# Reading a Greasy Groove: Nanobody Swaps Against a Flavin Reductase

The target is a flavin reductase from Micromonospora, possibly just one domain of it. The chemical problem is a mixed surface. Greasy residues (I32, L34, L77, L80) sit among threonines (T81, T84) and positively charged arginines (R36, R92), so a binder has to bury oil without stranding charge or polar groups.

Everything below, structures and outcomes alike, was computed; nothing was measured in a lab.

Target sequence: MVPADDRRRGACGRTAAPLMPHANPHLPVRPIWLCRACGHPWPCGAARLTLLVEYRGNRTALLIYLATLKEEAAAQLTELTPATPPVNLTDRFLAWARARG

The binder is a nanobody, numbered here straight along its chain.

Starting binder sequence: QVQLQESGGGLVQAGGSLRLSCAASGRTSSILLMGWFRQAPGKEREFVAAVLWSTGSTYNADSVKGRFTISRDNAKNTVSLQMNSLKPEDTAVYYCAAIPEESGPFSGWDYWGQGTQVTVSS

Predicted structure:
Amino acid sequence: MVPADDRRRGACGRTAAPLMPHANPHLPVRPIWLCRACGHPWPCGAARLTLLVEYRGNRTALLIYLATLKEEAAAQLTELTPATPPVNLTDRFLAWARARG
Amino acid sequence: QVQLQESGGGLVQAGGSLRLSCAASGRTSSILLMGWFRQAPGKEREFVAAVLWSTGSTYNADSVKGRFTISRDNAKNTVSLQMNSLKPEDTAVYYCAAIPEESGPFSGWDYWGQGTQVTVSS
């Protein structure tokens, strides 16, 4: 399974690269782990959909990847707020991907 | 409970500048992050900029990078958004928002202002 999938770029599976390069990539802003496009906690709804498409047929690889990111986020968020450590990161990072199976 | 109040909106010509302010009041004892969002007519609300209270680190949306600067006033639970080189596409209602530490770090934006209109004419 390839994580990147050209189908996300429009109705046609092949297009010349558009000159609109600022698609809104829904990627995390470290160390705060908010989405750089929409500002919601990452993975935001759009990021979840992109990941499900990229990892279709390979849920195990997606879960391993998300578990790695969860551990990184736990460390970074704990450092930002040591008196109030992050909670429910397993639900935030993993539960929505497990339910797809 | 936290109340947020924006000020500084108005009408400005393209290429001009405005400075928005947002003051927090009420139970403000542990604001973790403050920031700005905007919503143009017929569009979804989008992230503009945020500042982390503990470090002063700032984060900007790509669409405003290099033109908008968020800053904080350490003494007053206040953030400002300096908006330079304004374009008609920046026309929107601008909302201040806050994440308090008590809600769990970065779990969501719990507090929102009423919004202030910014209109950029050509």

In the starting model, the binder's Y59 lay against the target's V29, P31 and I32, L52 against L80, and L32 against T81. D62 formed a salt bridge with R36. In CDR3, E101 hydrogen-bonded to T84, F106 covered I32, L77 and L80, and W109 met L34 and G39. Each candidate below changed the incumbent, the best design so far.

## 1. Y59F + G108V

When Y59F (CDR2) + G108V (CDR3) was modeled, the complex with the target was predicted to be strongly destabilized. Y59 had rested on the target's V29, P31 and I32, while G108 only grazed P41. The model gave no trustworthy placement for either new residue. One plausible reason is that valine stiffened a loop position where glycine is flexible, but the pair can't be separated. The incumbent stayed.

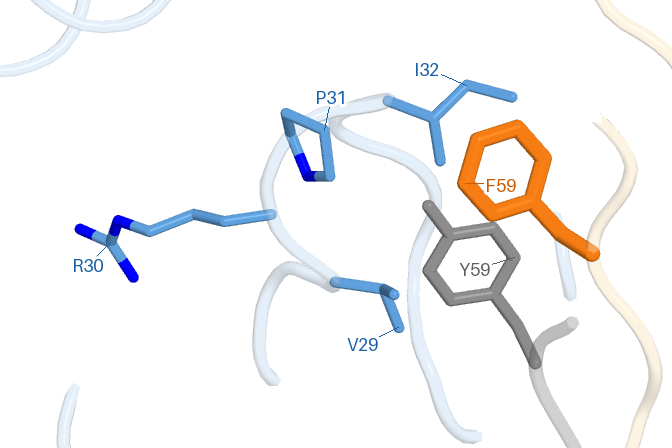
Close-up of Y59F, with the old side chain in gray, the new one in orange and the target's V29, R30, P31 and I32 in blue. Only one of the repeated predictions is pictured each time, with dashes for its possible hydrogen bonds; the discussion ignores those that don't recur across predictions.

## 2. L52V + P105F + S107V

With L52V (CDR2) + P105F + S107V (both CDR3), the interaction was predicted to be essentially undisturbed. The pose shifted: V52 moved from the target's L80 to I32, and F105 left T81, T84, P85 and P86 for L77, with its backbone hydrogen-bonding to R92. The binder's F106 gave up I32, L77 and L80. Perhaps one greasy contact stood in for another. The incumbent was kept.

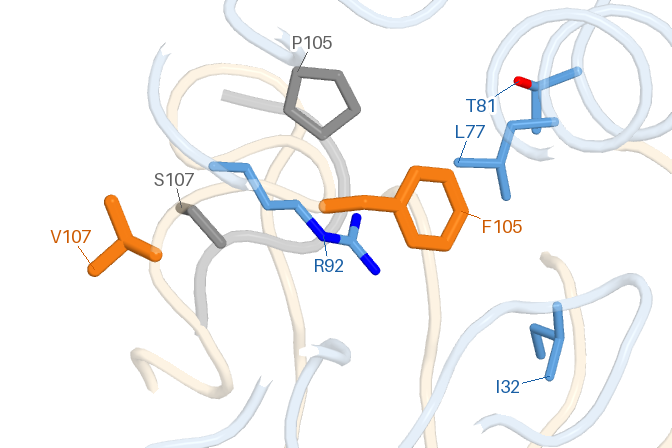
Close-up of P105F and S107V near the target's I32, L77, T81 and R92, with the old binder laid onto the new pose.

## 3. L32K + E101M

Against the target, the L32K (CDR1) + E101M (CDR3) candidate was predicted to perform far worse than the incumbent. L32 had packed against the target's T81, and E101 had hydrogen-bonded to T84. Neither replacement was placed reliably. Lysine may have brought a charge to a spot that leucine filled with grease, while methionine can't replace glutamate's hydrogen bond. The incumbent held.

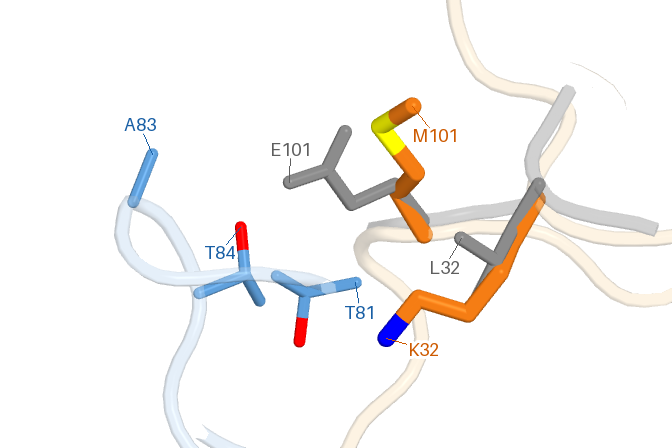
Close-up of L32K and E101M near the target's T81, A83 and T84, with the variant laid onto the earlier pose.

## 4. P100L + F106Y + S107E

P100L + F106Y + S107E, all in CDR3, had next to no predicted effect on binding. Y106 kept the target's L77, dropped I32, L80 and the R92 hydrogen bond, and gained P86 plus hydrogen bonds to T81 and T84's backbone. Position 100 made no lasting contact before or after, and E107 still only brushed P41. Tyrosine's added polarity probably offset the lost greasy contact. The incumbent remained.

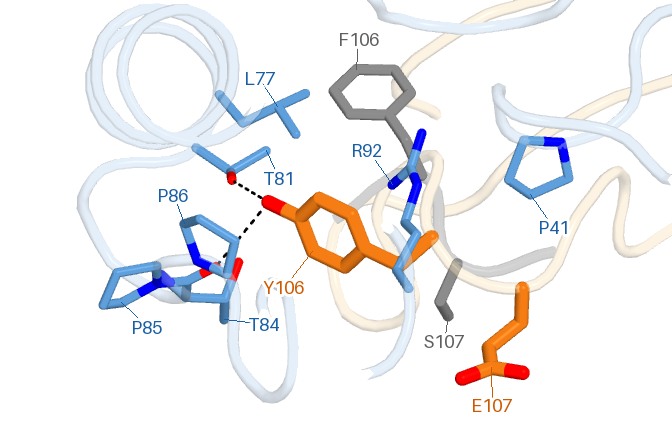
Close-up of F106Y and S107E near the target's P41, L77, T81, T84, P85, P86 and R92.

## 5. E101Y + S107F

So, E101Y + S107F (both CDR3) versus the incumbent: the candidate was expected to bind more weakly. Y101 exchanged the target's T84, including its hydrogen bond, for packing on T81. F107 reached L77, but the binder's neighboring P105 let go of T84, P85 and P86. The new aromatic contacts probably didn't repay those losses. Neither swap was carried forward.

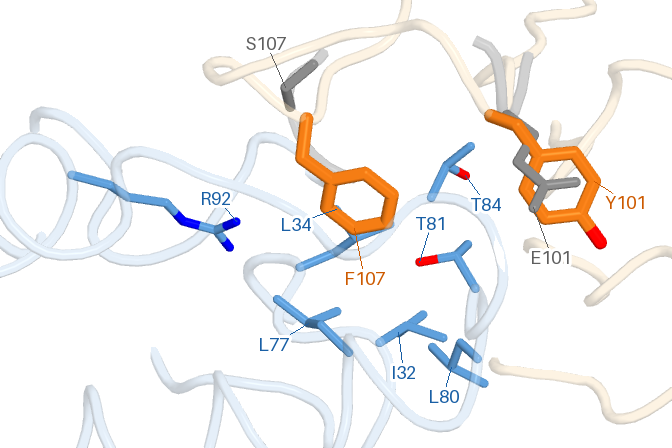
Close-up of E101Y and S107F near the target's I32, L34, L77, L80, T81, T84 and R92.

## 6. M34V + F106Y

According to the structural model, M34V (CDR1) + F106Y (CDR3) sharply decreased binding to the target. M34 had no steady target contact to lose, and F106 had covered I32, L77 and L80. Neither new residue could be located with confidence. F106Y had also been part of the roughly neutral fourth candidate, which casts some suspicion on M34V, though the contacts can't confirm it. The incumbent stayed in place.

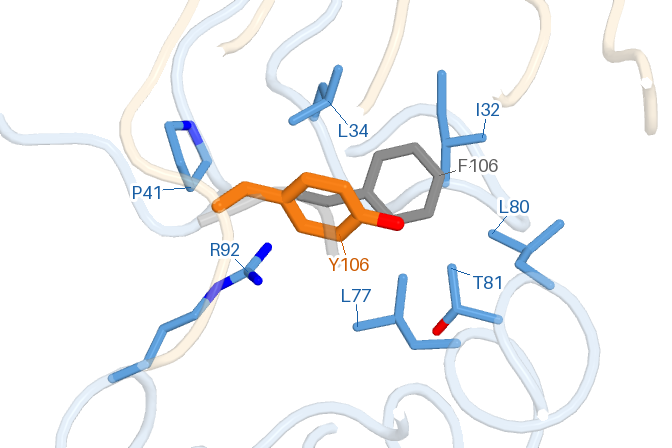
Close-up of F106Y near the target's I32, L34, P41, L77, L80, T81 and R92.

## 7. F106L + G108A

When F106L + G108A, both in CDR3, was modeled, the complex with the target was predicted to be severely destabilized. F106 had supplied broad greasy contact with the target's I32, L77 and L80, whereas G108 had merely skimmed P41. The variant's pose was too uncertain to show what replaced them. Leucine is greasy too, so lost oiliness alone is a poor explanation. The incumbent was unchanged.

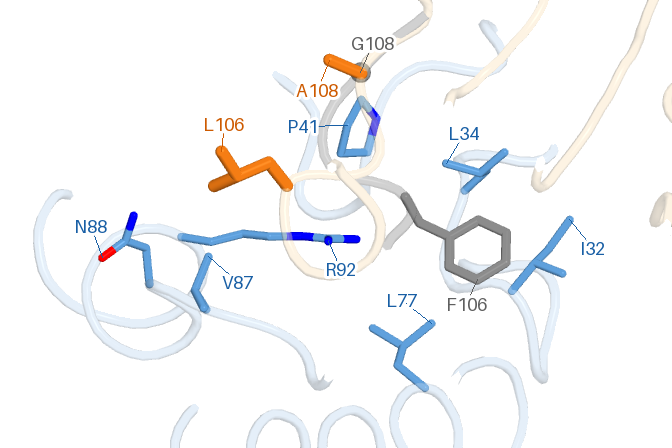
Close-up of F106L and G108A near the target's I32, L34, P41, L77, V87, N88 and R92, with the variant laid onto the earlier pose.

## 8. S103T + F106G

With S103T + F106G in CDR3, the interaction was predicted to be reinforced. G106 gave up phenylalanine's packing on the target's I32, L77 and L80, leaving only light touches on P41 and R92. As the pose shifted, the binder's P105 settled on L34 and L77, and its L33 on I32. Removing the bulky ring may have made room for them. Position 103 touched nothing steadily. Both swaps were carried forward in a new incumbent.

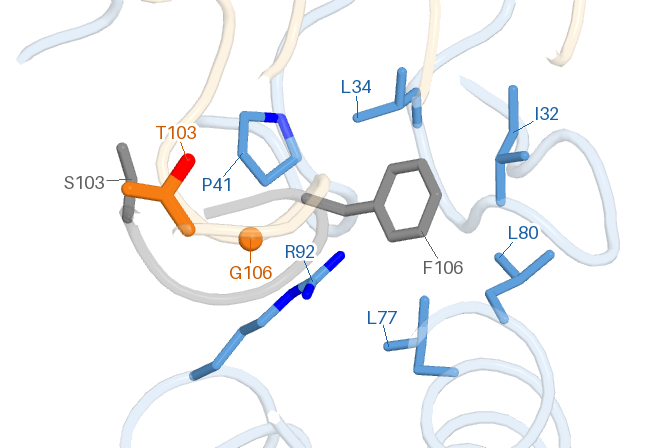
Close-up of S103T and F106G near the target's I32, L34, P41, L77, L80 and R92.

## 9. L32I + L52E + S107Y

Against the target, the L32I (CDR1) + L52E (CDR2) + S107Y (CDR3) candidate was predicted to perform far worse than the incumbent. L32 had packed on T81 and L52 on L80, with S107 just reaching P41. None of the three new residues had a dependable position. The likeliest problem was L52E, which set a negative charge against greasy L80, though its companions may have contributed. The incumbent carried on.

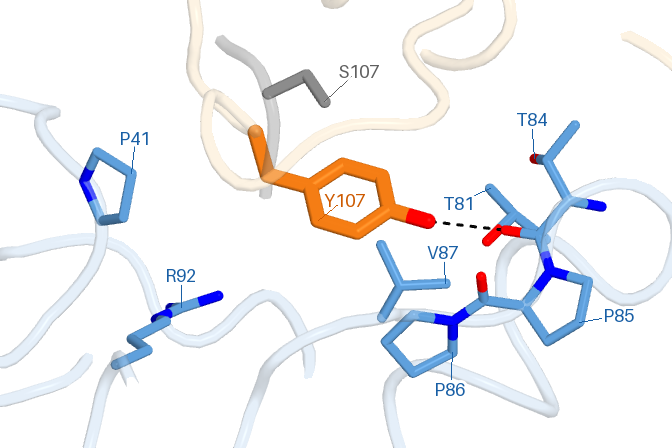
Close-up of S107Y near the target's P41, T81, T84, P85, P86, V87 and R92.

## 10. S29F + E101L + S107K

S29F (CDR1) + E101L + S107K (both CDR3) was predicted to improve binding. In this incumbent, E101 met the target's T84 only through a backbone hydrogen bond. L101 instead lightly touched L80, T81 and T84. K107 still just brushed P41, and F29 had no steady target contact. Leucine may suit greasy L80 better than charged glutamate does, but the contacts changed little and the credit is shared. All three swaps joined the new incumbent.

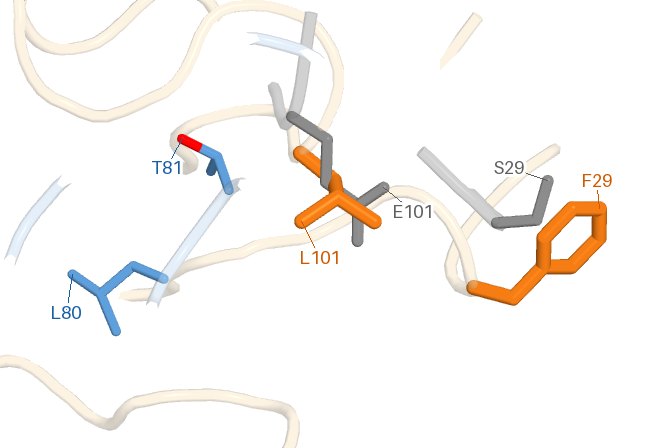
Close-up of S29F and E101L near the target's L80 and T81.

## 11. L101A + P105D + G106A

So, L101A + P105D + G106A (all CDR3) versus the incumbent: the candidate was expected to bind much more weakly. D105 lost the target's L34 and L77 and landed on P86. A101 retained only a faint touch on T84, and A106 moved to N88. An acidic side chain is a poor match for the greasy pair that proline had covered, which may explain part of the drop. The incumbent stood.

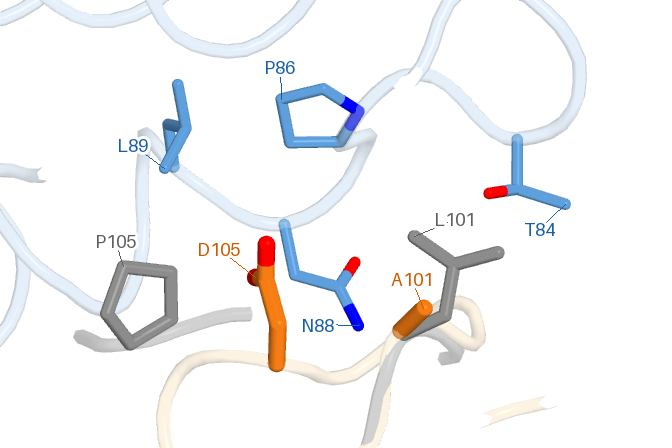
Close-up of L101A and P105D near the target's T84, P86, N88 and L89, with the old binder laid onto the new pose.

## 12. F29S + L32F

According to the structural model, F29S + L32F, both in CDR1, greatly decreased binding to the target. F32 still packed on T81, and position 29 had no steady contact either way. The visible losses came elsewhere: the binder's F47 released R36 and its backbone pairing with A37. The larger ring at 32 may have pushed the pose aside, but reverting F29 could matter too. The incumbent was retained.

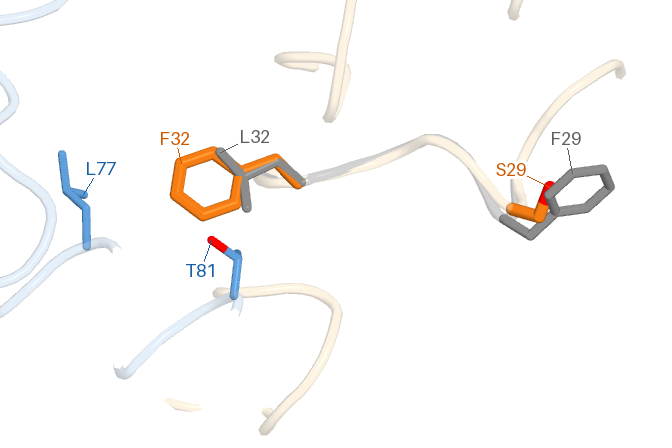
Close-up of F29S and L32F near the target's L77 and T81, with the old binder laid onto the new pose.

## 13. Y59L + L101N + G108W

When Y59L (CDR2) + L101N + G108W (both CDR3) was modeled, the complex with the target was predicted to be heavily destabilized. Y59 had covered V29, P31 and I32, while L101 and G108 made only light contacts. No new residue was placed convincingly. Leucine lacks tyrosine's ring and hydroxyl, a possible cause, but tryptophan's bulk at 108 is another. The incumbent survived.

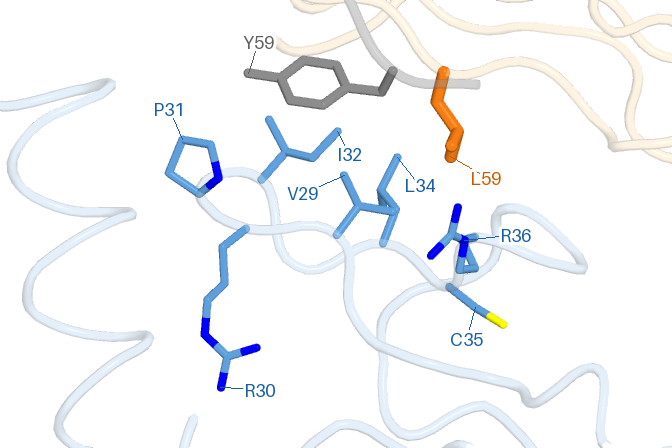
Close-up of Y59L near the target's V29, R30, P31, I32, L34, C35 and R36.

## 14. Y59I + G108W

With Y59I (CDR2) + G108W (CDR3), the interaction was predicted to be badly undermined. Here L101 was left alone, so a change at 101 wasn't needed for a large loss. Y59's packing on the target's V29, P31 and I32 was again replaced by an unreliable pose. Isoleucine is greasy but has no ring or hydroxyl, which may matter; G108W remains an equal suspect. The incumbent was not replaced.

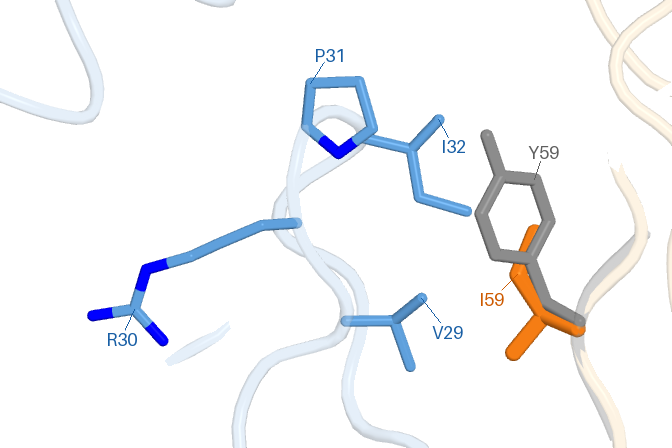
Close-up of Y59I near the target's V29, R30, P31 and I32, with the variant laid onto the earlier pose.

## 15. F29S + L52M + S57N

Against the target, the F29S (CDR1) + L52M + S57N (both CDR2) candidate was predicted to perform far worse than the incumbent. Yet M52 still packed on the target's L80, as L52 had, and positions 29 and 57 had no steady contact before or after. The contacts don't explain the drop. F29S had also appeared in the twelfth candidate, again in company. The incumbent persisted.

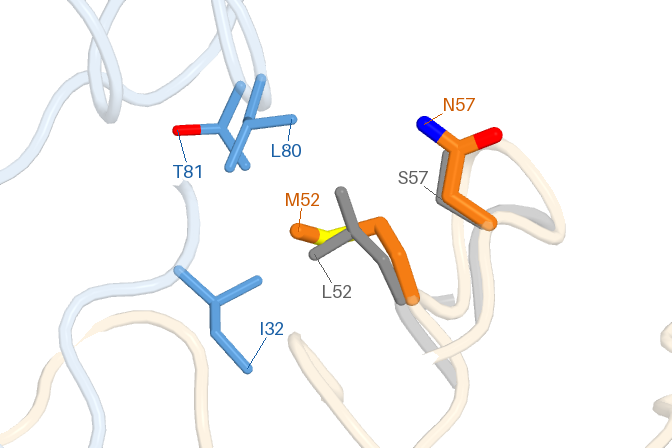
Close-up of L52M and S57N near the target's I32, L80 and T81, with the old binder laid onto the new pose.

## 16. L101S + G106Y

L101S + G106Y, both in CDR3, was predicted to weaken binding greatly. On paper the contacts grew: Y106 packed on the target's L77 and P86 and hydrogen-bonded to T81 and to T84's backbone, while S101's backbone hydrogen-bonded to T84. Those gains don't account for the result, a reminder that a longer contact list needn't mean a better predicted binder. The incumbent kept its place.

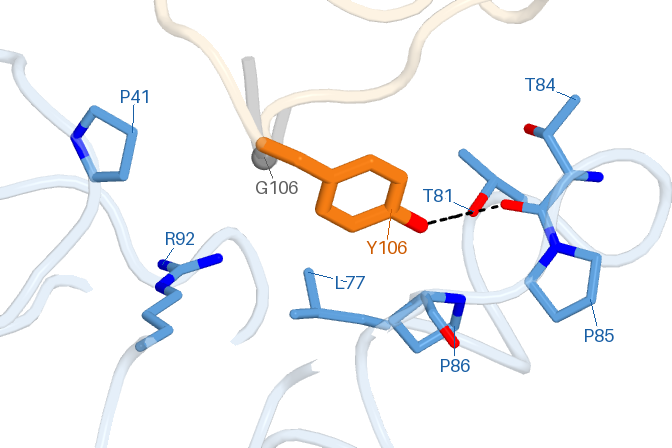
Close-up of G106Y near the target's P41, L77, T81, T84, P85, P86 and R92.

## 17. L32F + P105S + G106M

So, L32F (CDR1) + P105S + G106M (both CDR3) versus the incumbent: the candidate was expected to bind far more weakly. F32 added L80 to its T81 contact, but S105 lost L34 and L77, keeping only a backbone hydrogen bond to R92. M106 lightly touched V87, N88 and R92. The binder's D62 also lost its salt bridge with R36. Small, polar serine probably couldn't replace proline's greasy contact. The incumbent endured.

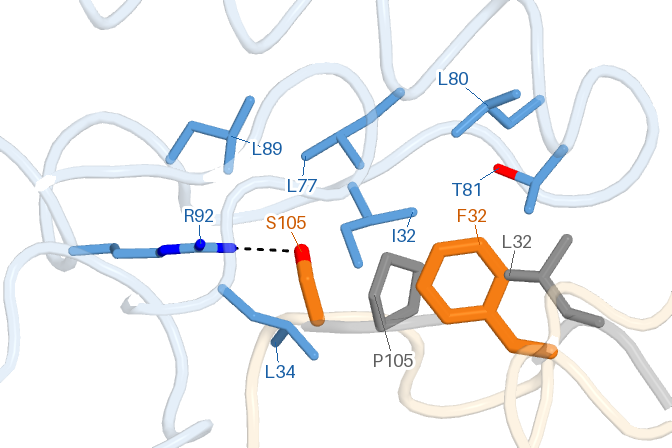
Close-up of L32F and P105S near the target's I32, L34, L77, L80, T81, L89 and R92.

## 18. G106L + K107Y

According to the structural model, G106L + K107Y, both in CDR3, drastically decreased binding to the target. G106 and K107 had each made only slight contact, with P41 and, for G106, R92. Neither replacement settled into a credible position. Two bulky side chains may have crowded the loop, though the contacts can't show it. The incumbent stayed as it was.

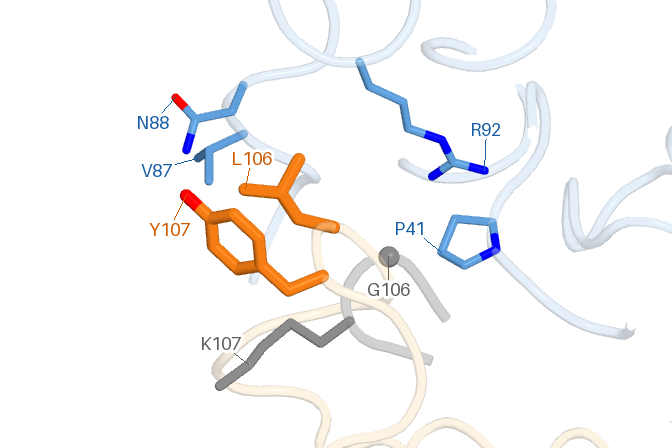
Close-up of G106L and K107Y near the target's P41, V87, N88 and R92.

## The design left standing

The best design overall was the tenth candidate, carrying S29F, E101L, S103T, F106G and S107K. It was predicted to bind far better than the start, with moderate confidence in its modeled interface.

Final binder sequence: QVQLQESGGGLVQAGGSLRLSCAASGRTFSILLMGWFRQAPGKEREFVAAVLWSTGSTYNADSVKGRFTISRDNAKNTVSLQMNSLKPEDTAVYYCAAIPLETGPGKGWDYWGQGTQVTVSS

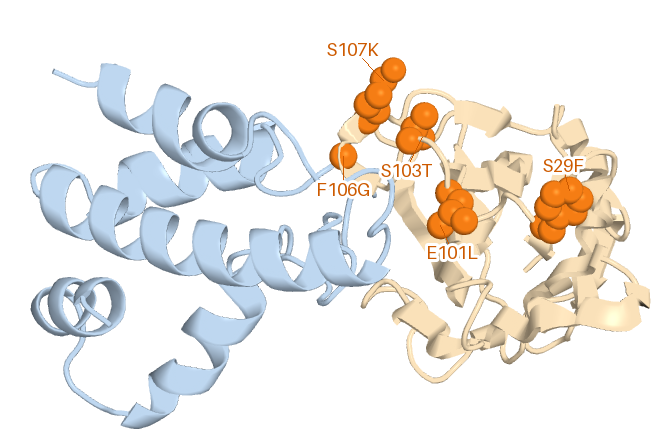
The whole final complex, with the target in pale blue, the binder in pale orange and the side chains that differ from the start as orange spheres.

## What this target wants from a binder

The predictions favor greasy side chains over the greasy surface. Leucine at 32, against T81, outlasted lysine, isoleucine and phenylalanine, always tested in company. At 52, leucine faces L80; valine was tolerated in one combination, while candidates with glutamate or methionine fell sharply. Proline at 105 covers L34 and L77 in the final model. Phenylalanine was tolerated there in the starting design, but aspartate and serine came with large losses.

Tyrosine at 59, on V29, P31 and I32, is worth keeping, as is glycine at 108. Their evidence is tangled: every change at 59 came with one at 108, and G108A came with F106L. D62 opposite R36, F47 by R36 through G39, and W109 on L34 and G39 complete the interface, though none was itself changed.

At 106, the predictions favor glycine in the final setting, where alanine, tyrosine, methionine and leucine all appeared in much weaker candidates. Leucine at 101 and lysine at 107 arrived together with F29, so their separate worth is unknown. What to avoid is charge against L80 or the L34 and L77 pair, bulk at 106, and trust in added contacts alone.